Refining an antibody against a bacterial YCII-related domain protein

The binder, an antibody Fv, covers a largely helical face of a bacterial YCII-related domain-containing protein, along with part of a neighboring strand and the C-terminal tail. All structures and binding effects here come from modeling, and none has been checked by experiment.

Target: MADSGPAGLRSAPVSYFAVFREAGPAWEDGKGAFSQPAVNEHAAYISALADEGVVVFAGPLAGSEQGRIRVLLIADAEDENTIHACLAEDPWQRTNRIVTTSVEPWHLFVGAERLAAVHDIRA

Starting design: VH: EVQLVESGGGLVQPGGSLRLSCAASGFTISDYAMHWVRQAPGKGLEWVAATVPRRGVTTYADSVKGRFTISADTSKNTAYLQMNSLRAEDTAVYYCARLRGRLRNGLDYWGQGTLVTVSS VL: DIQMTQSPSSLSASVGDRVTITCRASQSVYSFLAWYQQKPGKAPKLLIYSASNLESGVPSRFSGSRSGTDFTLTISSLQPEDFATYYCQQRFILYTFGQGTKVEIK

Folding the sequences together gives this model.
Amino acid sequence: MADSGPAGLRSAPVSYFAVFREAGPAWEDGKGAFSQPAVNEHAAYISALADEGVVVFAGPLAGSEQGRIRVLLIADAEDENTIHACLAEDPWQRTNRIVTTSVEPWHLFVGAERLAAVHDIRA
Amino acid sequence: EVQLVESGGGLVQPGGSLRLSCAASGFTISDYAMHWVRQAPGKGLEWVAATVPRRGVTTYADSVKGRFTISADTSKNTAYLQMNSLRAEDTAVYYCARLRGRLRNGLDYWGQGTLVTVSS
Amino acid sequence: DIQMTQSPSSLSASVGDRVTITCRASQSVYSFLAWYQQKPGKAPKLLIYSASNLESGVPSRFSGSRSGTDFTLTISSLQPEDFATYYCQQRFILYTFGQGTKVEIK
């Protein structure tokens, strides 16, 4: 149940993007994410996108260790094309180690104020 | 109107200490990352330090790491740069600047700067 | 550490000229690059963010581009108010500035 305080202070829809990614053809089976080639370059790039505010949250979904990795990434950008362009430069995506399978508008109804409070500030 | 006003600059001997202040108005400092950037006389810009007050995160250039401390007092809406073990090469105009709140990809507001001179 | 090398260090140009300033990163910084303008005695002003995006209120004669680790700031038709020093800043790992390019009247 959403916490909507008094009338006029109800949560408004906040549009972010839900991005799903999964192991691509170059993912090395039998190795976790930490053992994949170029993991440090990938991590630095994603961290830089987070510093700029394009990436809000990112992480592997449960069950990724039992099969090929699957990732949820929450993004803040002007449009889907901006997100596709940013992720295309990810060292893992450039080498087909991870692929972006969908980018979908995500209308955050619950928790929008909490997310904005932590997301809008990054060095 | 967003405004940043630096203060606390002056003449100091090598090895000395000085604390710079950056008073912010027109926005709440805890909602932004704050940076210090310096410019030696006749020289280019050099990034010095950054802080994210809400998260307690600080980052420093290698040239000042261990000697300078960036901080913020949100109750006074003011950022600080504590400079210890000062050297002649620290002589510069020191600017504070705000990182843009959304799309944190540029320093959108700067103060006027305060001059620090490190000399015998 | 990432080094940003600007060229030229200075240039002379006339009003109406097309001016090109370059900045080279010592390693990939992707598109995490900003351009600033600074006039004598003033604080810098943000012009371009994310390599190619124009900051609000900046005239359209300014543009930025990237080719690999090379970044270019272009002023398509130089105006009297554009005589200034220009700095690039990478924001990928830390926040390193280039050494600056002074644009002077010919």

Numbering runs sequentially along each chain. Binder residues are labeled heavy or light, and unlabeled residues belong to the target. Initially, light Y30, F32 and F92 lie along the helix spanning A44 to E52, heavy CDR-H3 reaches E52 and D76, and heavy CDR-H2 meets the tail from I121 to A123. Each mutant is compared with the baseline, the best design so far.

The first mutant combines heavy D31N and V52M with light F32Y and S50F, and its predicted effect is strongly negative. In the baseline, heavy V52 rests on the tail and light F32 on Y45, A48, L49 and E52, while heavy D31 and light S50 only graze the target. Added bulk may crowd these sites, but the mutant has no reliable pose to show this.

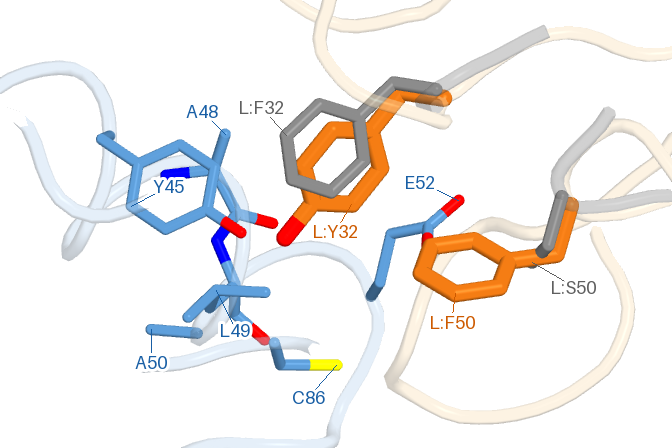
Light F32Y and S50F overlaid on the baseline pose near Y45, A48, L49 and E52, with old side chains gray, new ones orange and target residues blue. These views use one predicted model apiece and draw its polar contacts as dashes; the text follows the consensus of the predictions, so the two can differ.

With heavy V52S and G106Y, the Fv is expected to be a stronger binder. The CDR-H2 serine gives up valine's packing on the tail, while the CDR-H3 tyrosine packs against E52 and hydrogen bonds to it, where glycine made no lasting contact. Heavy R104 also gains a salt bridge to E78. The tyrosine plausibly helps, though neither replacement is tested alone. Both enter the baseline.

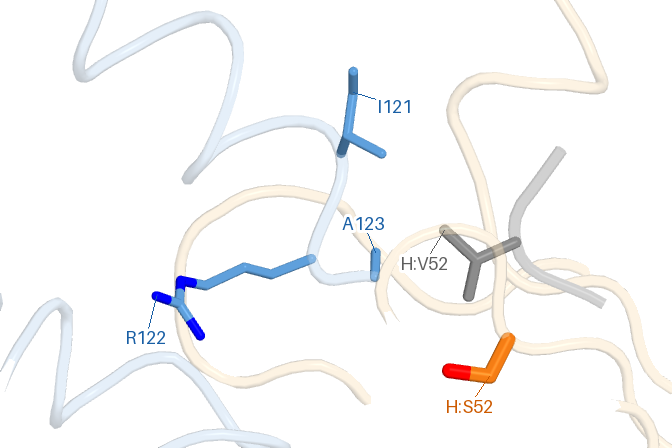
Heavy V52S beside target I121, R122 and A123.

Light I93T, in CDR-L3, makes binding more likely, by the model. Neither side chain holds a contact with the target, so the interface does not explain the gain. The threonine is carried forward.

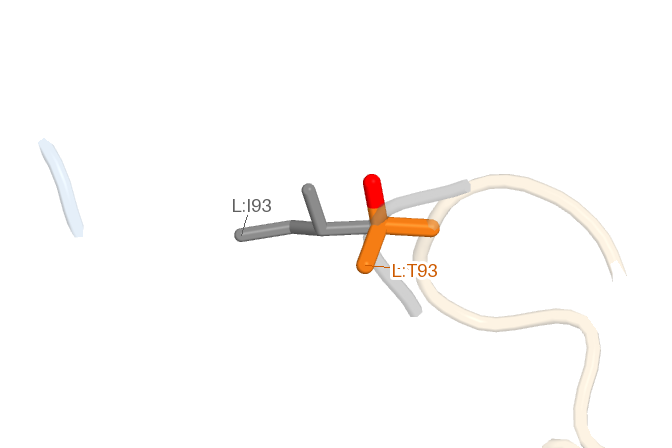
Light I93T, with no target residue near enough to draw.

Next door, light L94G leaves predicted binding about the same. Neither leucine nor glycine engages the target, and a new hydrogen bond from heavy R55 to S47 brings no evident advantage. The baseline stands.

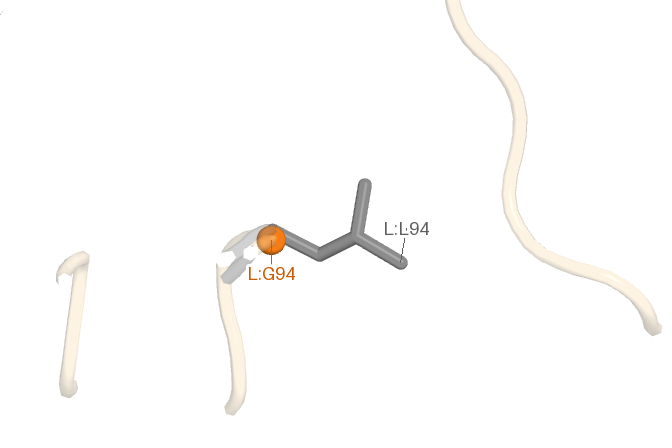
Light L94G, with no target residue in range.

Pairing heavy T51I with light R91F has a neutral predicted effect. Heavy position 51 loses a glancing contact with A123, and the CDR-L3 phenylalanine gives up arginine's packing on D51. These contacts appear dispensable, but neither replacement is kept.

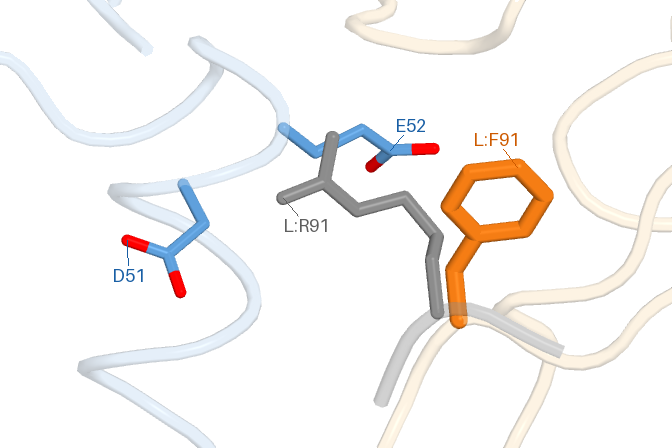
Light R91F near target D51 and E52.

A mutant carrying heavy G26Q, D31W and R54L plus light F32Y is far less likely to bind, by the model. No dependable pose emerges. In the baseline, heavy G26 makes no contact, heavy D31 and R54 border I121, and light F32 lies against the helix. Light F32Y has now appeared in both large setbacks, suggesting that its hydroxyl suits that mostly nonpolar patch poorly, though the accompanying replacements could be responsible.

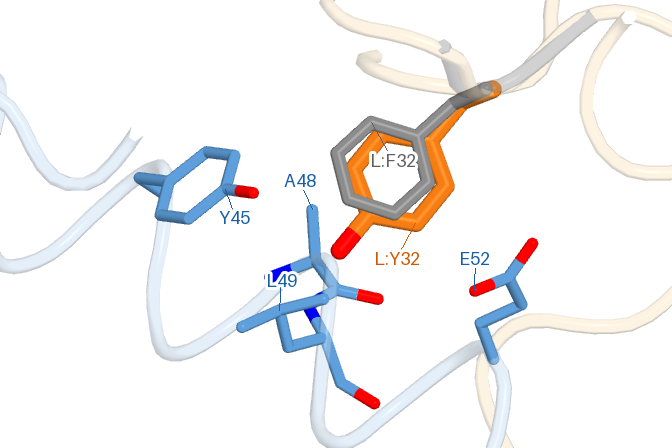
Light F32Y overlaid on the baseline pose beside Y45, A48, L49 and E52.

Heavy R54I alone is expected to bind about as well as the baseline. This CDR-H2 arginine only brushes I121, whereas isoleucine packs against it. The nonpolar pairing is chemically sensible but yields no clear predicted gain, so arginine stays.

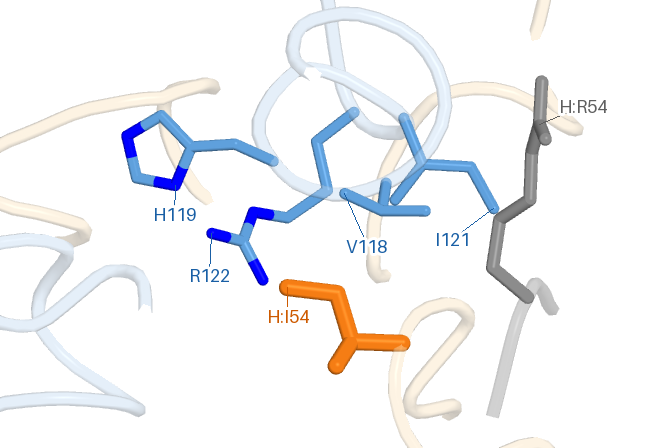
Heavy R54I near target V118, H119, I121 and R122, with the old binder overlaid on the new pose.

For heavy Y106L and D108E with light T93I and L94P, the predicted effect is sharply negative. The model cannot place this Fv with confidence. Of the original residues, only heavy Y106 holds a target contact, and leucine cannot reproduce its hydrogen bond to E52. However, the mutant also undoes the favorable light T93 and adds a proline that may constrain CDR-L3.

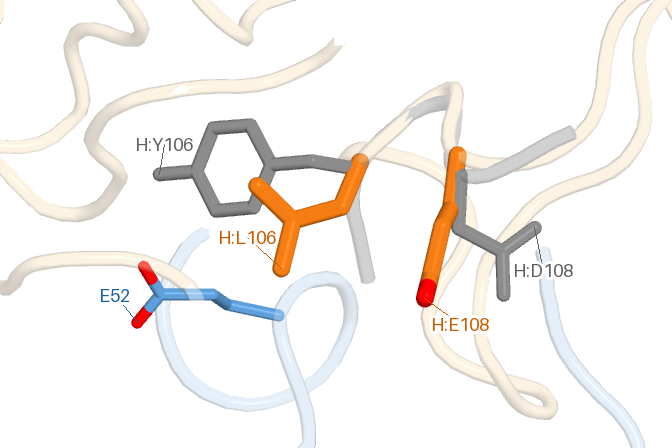
Heavy Y106L and D108E overlaid on the baseline pose near E52.

Heavy S30R, S52D, Y106I and D108E together produce little predicted change. Heavy positions 30 and 108 stay out of contact, the new aspartate loses a hydrogen bond that serine makes to the A123 backbone in the baseline, and isoleucine lets go of E52. The pose shifts, and heavy R102 loses its salt bridge to D76 while light R91 gains one to E52, perhaps compensating. Heavy Y106 is thus replaceable in some settings, but the baseline is unchanged.

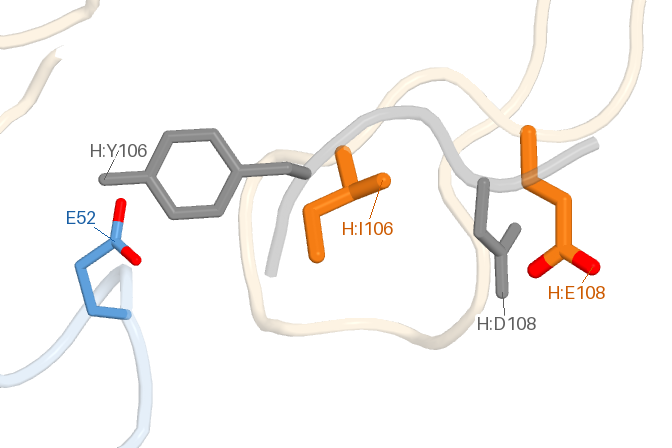
Heavy Y106I and D108E near target E52.

Light S52T, in CDR-L2, leaves the Fv about as likely to bind, by the model. Neither residue engages the target, so the extra methyl group has no evident partner. It is not adopted here.

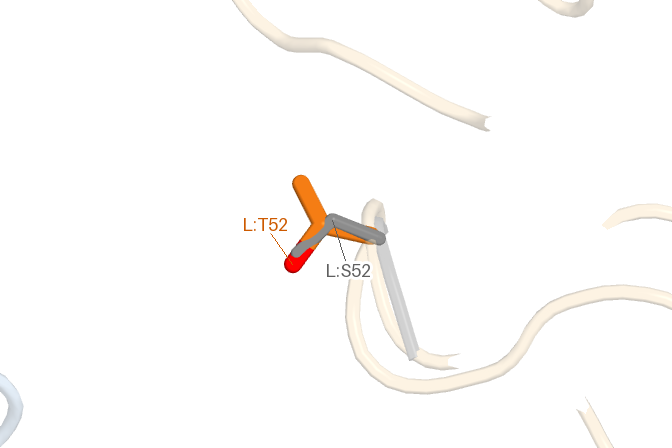
Light S52T, with no target residue close enough to show.

Combining heavy A33M, S52G and R104K with light S31Y gives what is expected to be a much weaker binder. Its pose is uncertain. Heavy A33 and light S31 lie at the fringes, by the tail and E89 respectively, where larger side chains might clash. Glycine removes the hydroxyl of heavy S52 near A123, and lysine keeps the charge of heavy R104 but may not reproduce its salt bridges to E52 and E78. No single cause can be separated out.

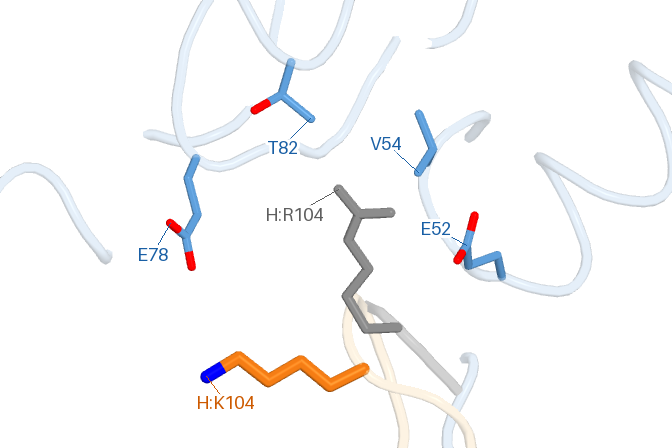
Heavy R104K beside target E52, V54, E78 and T82.

Heavy Y106L with light F32I, R91S and F92L is also predicted to have a large negative effect. No trustworthy pose remains. The mutant removes the aromatic rings covering A44, Y45, A48, L49 and E52, along with the arginine against D51. Smaller side chains probably cannot cover so much of the helix when introduced together.

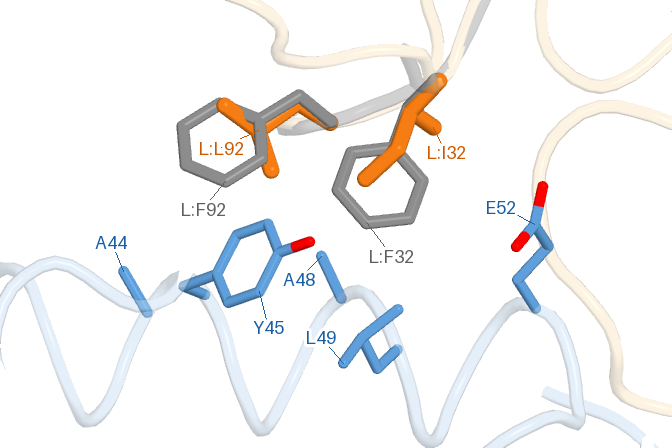
Light F32I and F92L overlaid on the baseline pose near A44, Y45, A48, L49 and E52.

With light F32M and Y49K, expected binding hardly moves. Methionine retains the packing on Y45, A48 and L49, though not E52, suggesting that a flexible nonpolar chain can stand in for the ring. The framework lysine loses tyrosine's faint contact with E78, which now hydrogen bonds to light N53. Neither replacement is retained.

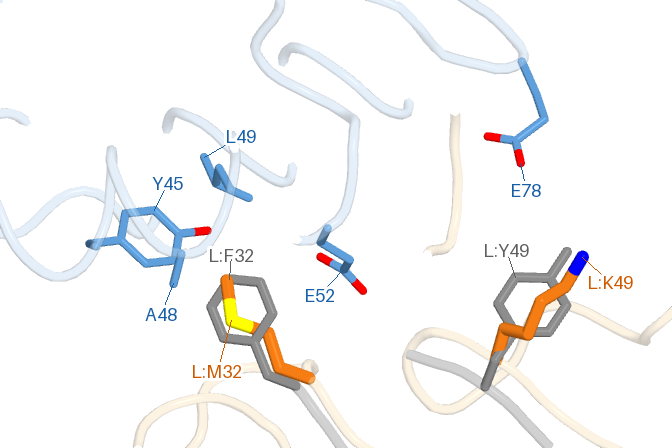
Light F32M and Y49K near target Y45, A48, L49, E52 and E78.

The predicted effect of heavy F27S with R104N is neutral. Heavy position 27, in CDR-H1, makes no lasting contact either way. Asparagine loses arginine's packing and salt bridges but preserves the backbone-to-backbone hydrogen bond with E52. Positive charge here therefore seems optional, which weakens the case against the earlier lysine. The baseline holds.

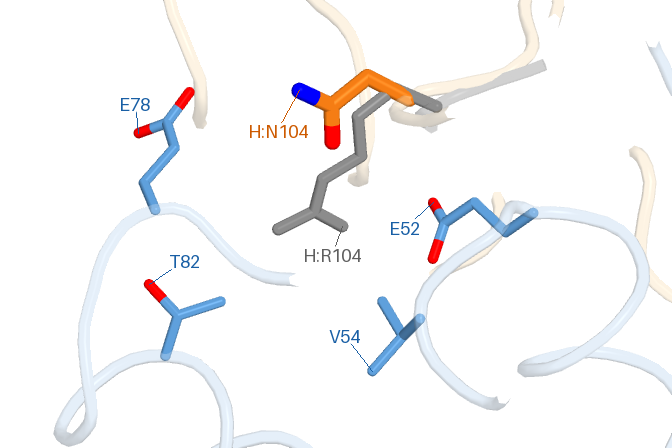
Heavy R104N beside target E52, V54, E78 and T82.

Heavy I29V, S30R and D108E with light S52T yield an Fv expected to be a stronger binder. None of these positions holds a target contact before or after. Elsewhere, heavy Y32 gains packing on I121, heavy P53 on R122 and heavy R104 on V54, while heavy L103 leaves G53 and V54. The loops may be settling differently. Only heavy I29V is absent from earlier neutral mutants, but it is never tested alone. All four join the baseline.

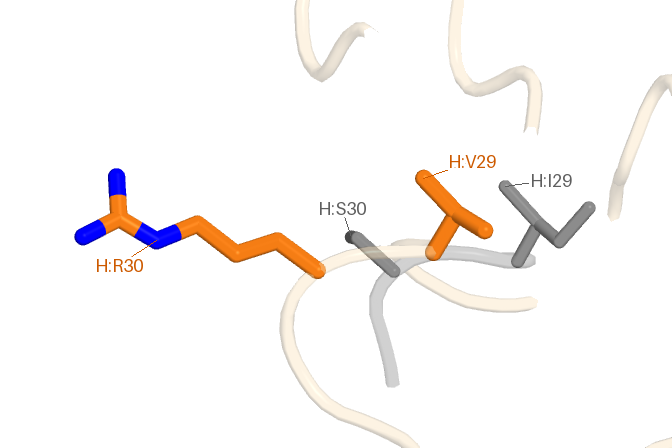
Heavy S30R and I29V, with no target residue near enough to draw.

Heavy R102H with Y106N, both in CDR-H3, makes binding much less likely, by the model. Histidine still packs on D120 but, being shorter and mostly uncharged, loses arginine's salt bridges to D76 and D120. Asparagine only skims E52, and heavy R104 loses its packing and salt bridge there too. Light R91 pairs with E52, apparently without making up for weakening both acidic sites at once. The mutant is set aside.

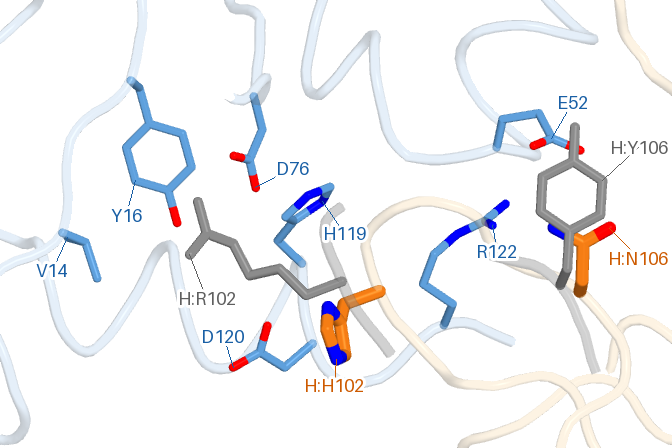
Heavy R102H and Y106N near target E52, D76, H119, D120 and R122.

The best design overall carries heavy I29V, S30R, V52S, G106Y and D108E with light S52T and I93T. It has a confidently modeled interface and is expected to be a much stronger binder than the start.

Final design: VH: EVQLVESGGGLVQPGGSLRLSCAASGFTVRDYAMHWVRQAPGKGLEWVAATSPRRGVTTYADSVKGRFTISADTSKNTAYLQMNSLRAEDTAVYYCARLRGRLRNYLEYWGQGTLVTVSS VL: DIQMTQSPSSLSASVGDRVTITCRASQSVYSFLAWYQQKPGKAPKLLIYSATNLESGVPSRFSGSRSGTDFTLTISSLQPEDFATYYCQQRFTLYTFGQGTKVEIK

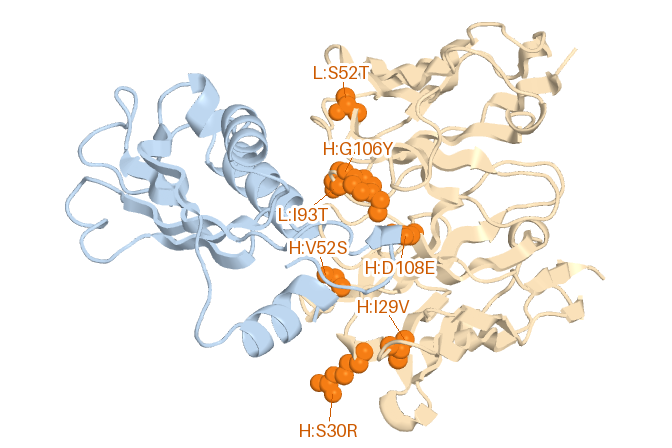
The final complex, with the target pale blue, the binder pale orange and side chains that differ from the start as orange spheres.

On this target, the predictions favor nonpolar cover over A44, Y45, A48 and L49, supplied by light Y30, F32 and F92, with methionine tolerated at light position 32. They also favor hydrogen-bond donors and positive charges facing the acidic residues. Heavy R104, N105 and Y106 and light S50 surround E52, heavy R102 pairs with D76 and D120, heavy R54 and R55 with D51, and light R66 with E89. Heavy D31, Y32 and P53 add packing on the tail.

Several of these contacts can be traded at little predicted cost, and positions outside the interface can bring gains. The predictions argue against removing several aromatic rings together or weakening the contacts of heavy R102 and Y106 at once. Tyrosine at light position 32 and leucine at heavy position 106 also deserve caution, although each appears only alongside other replacements.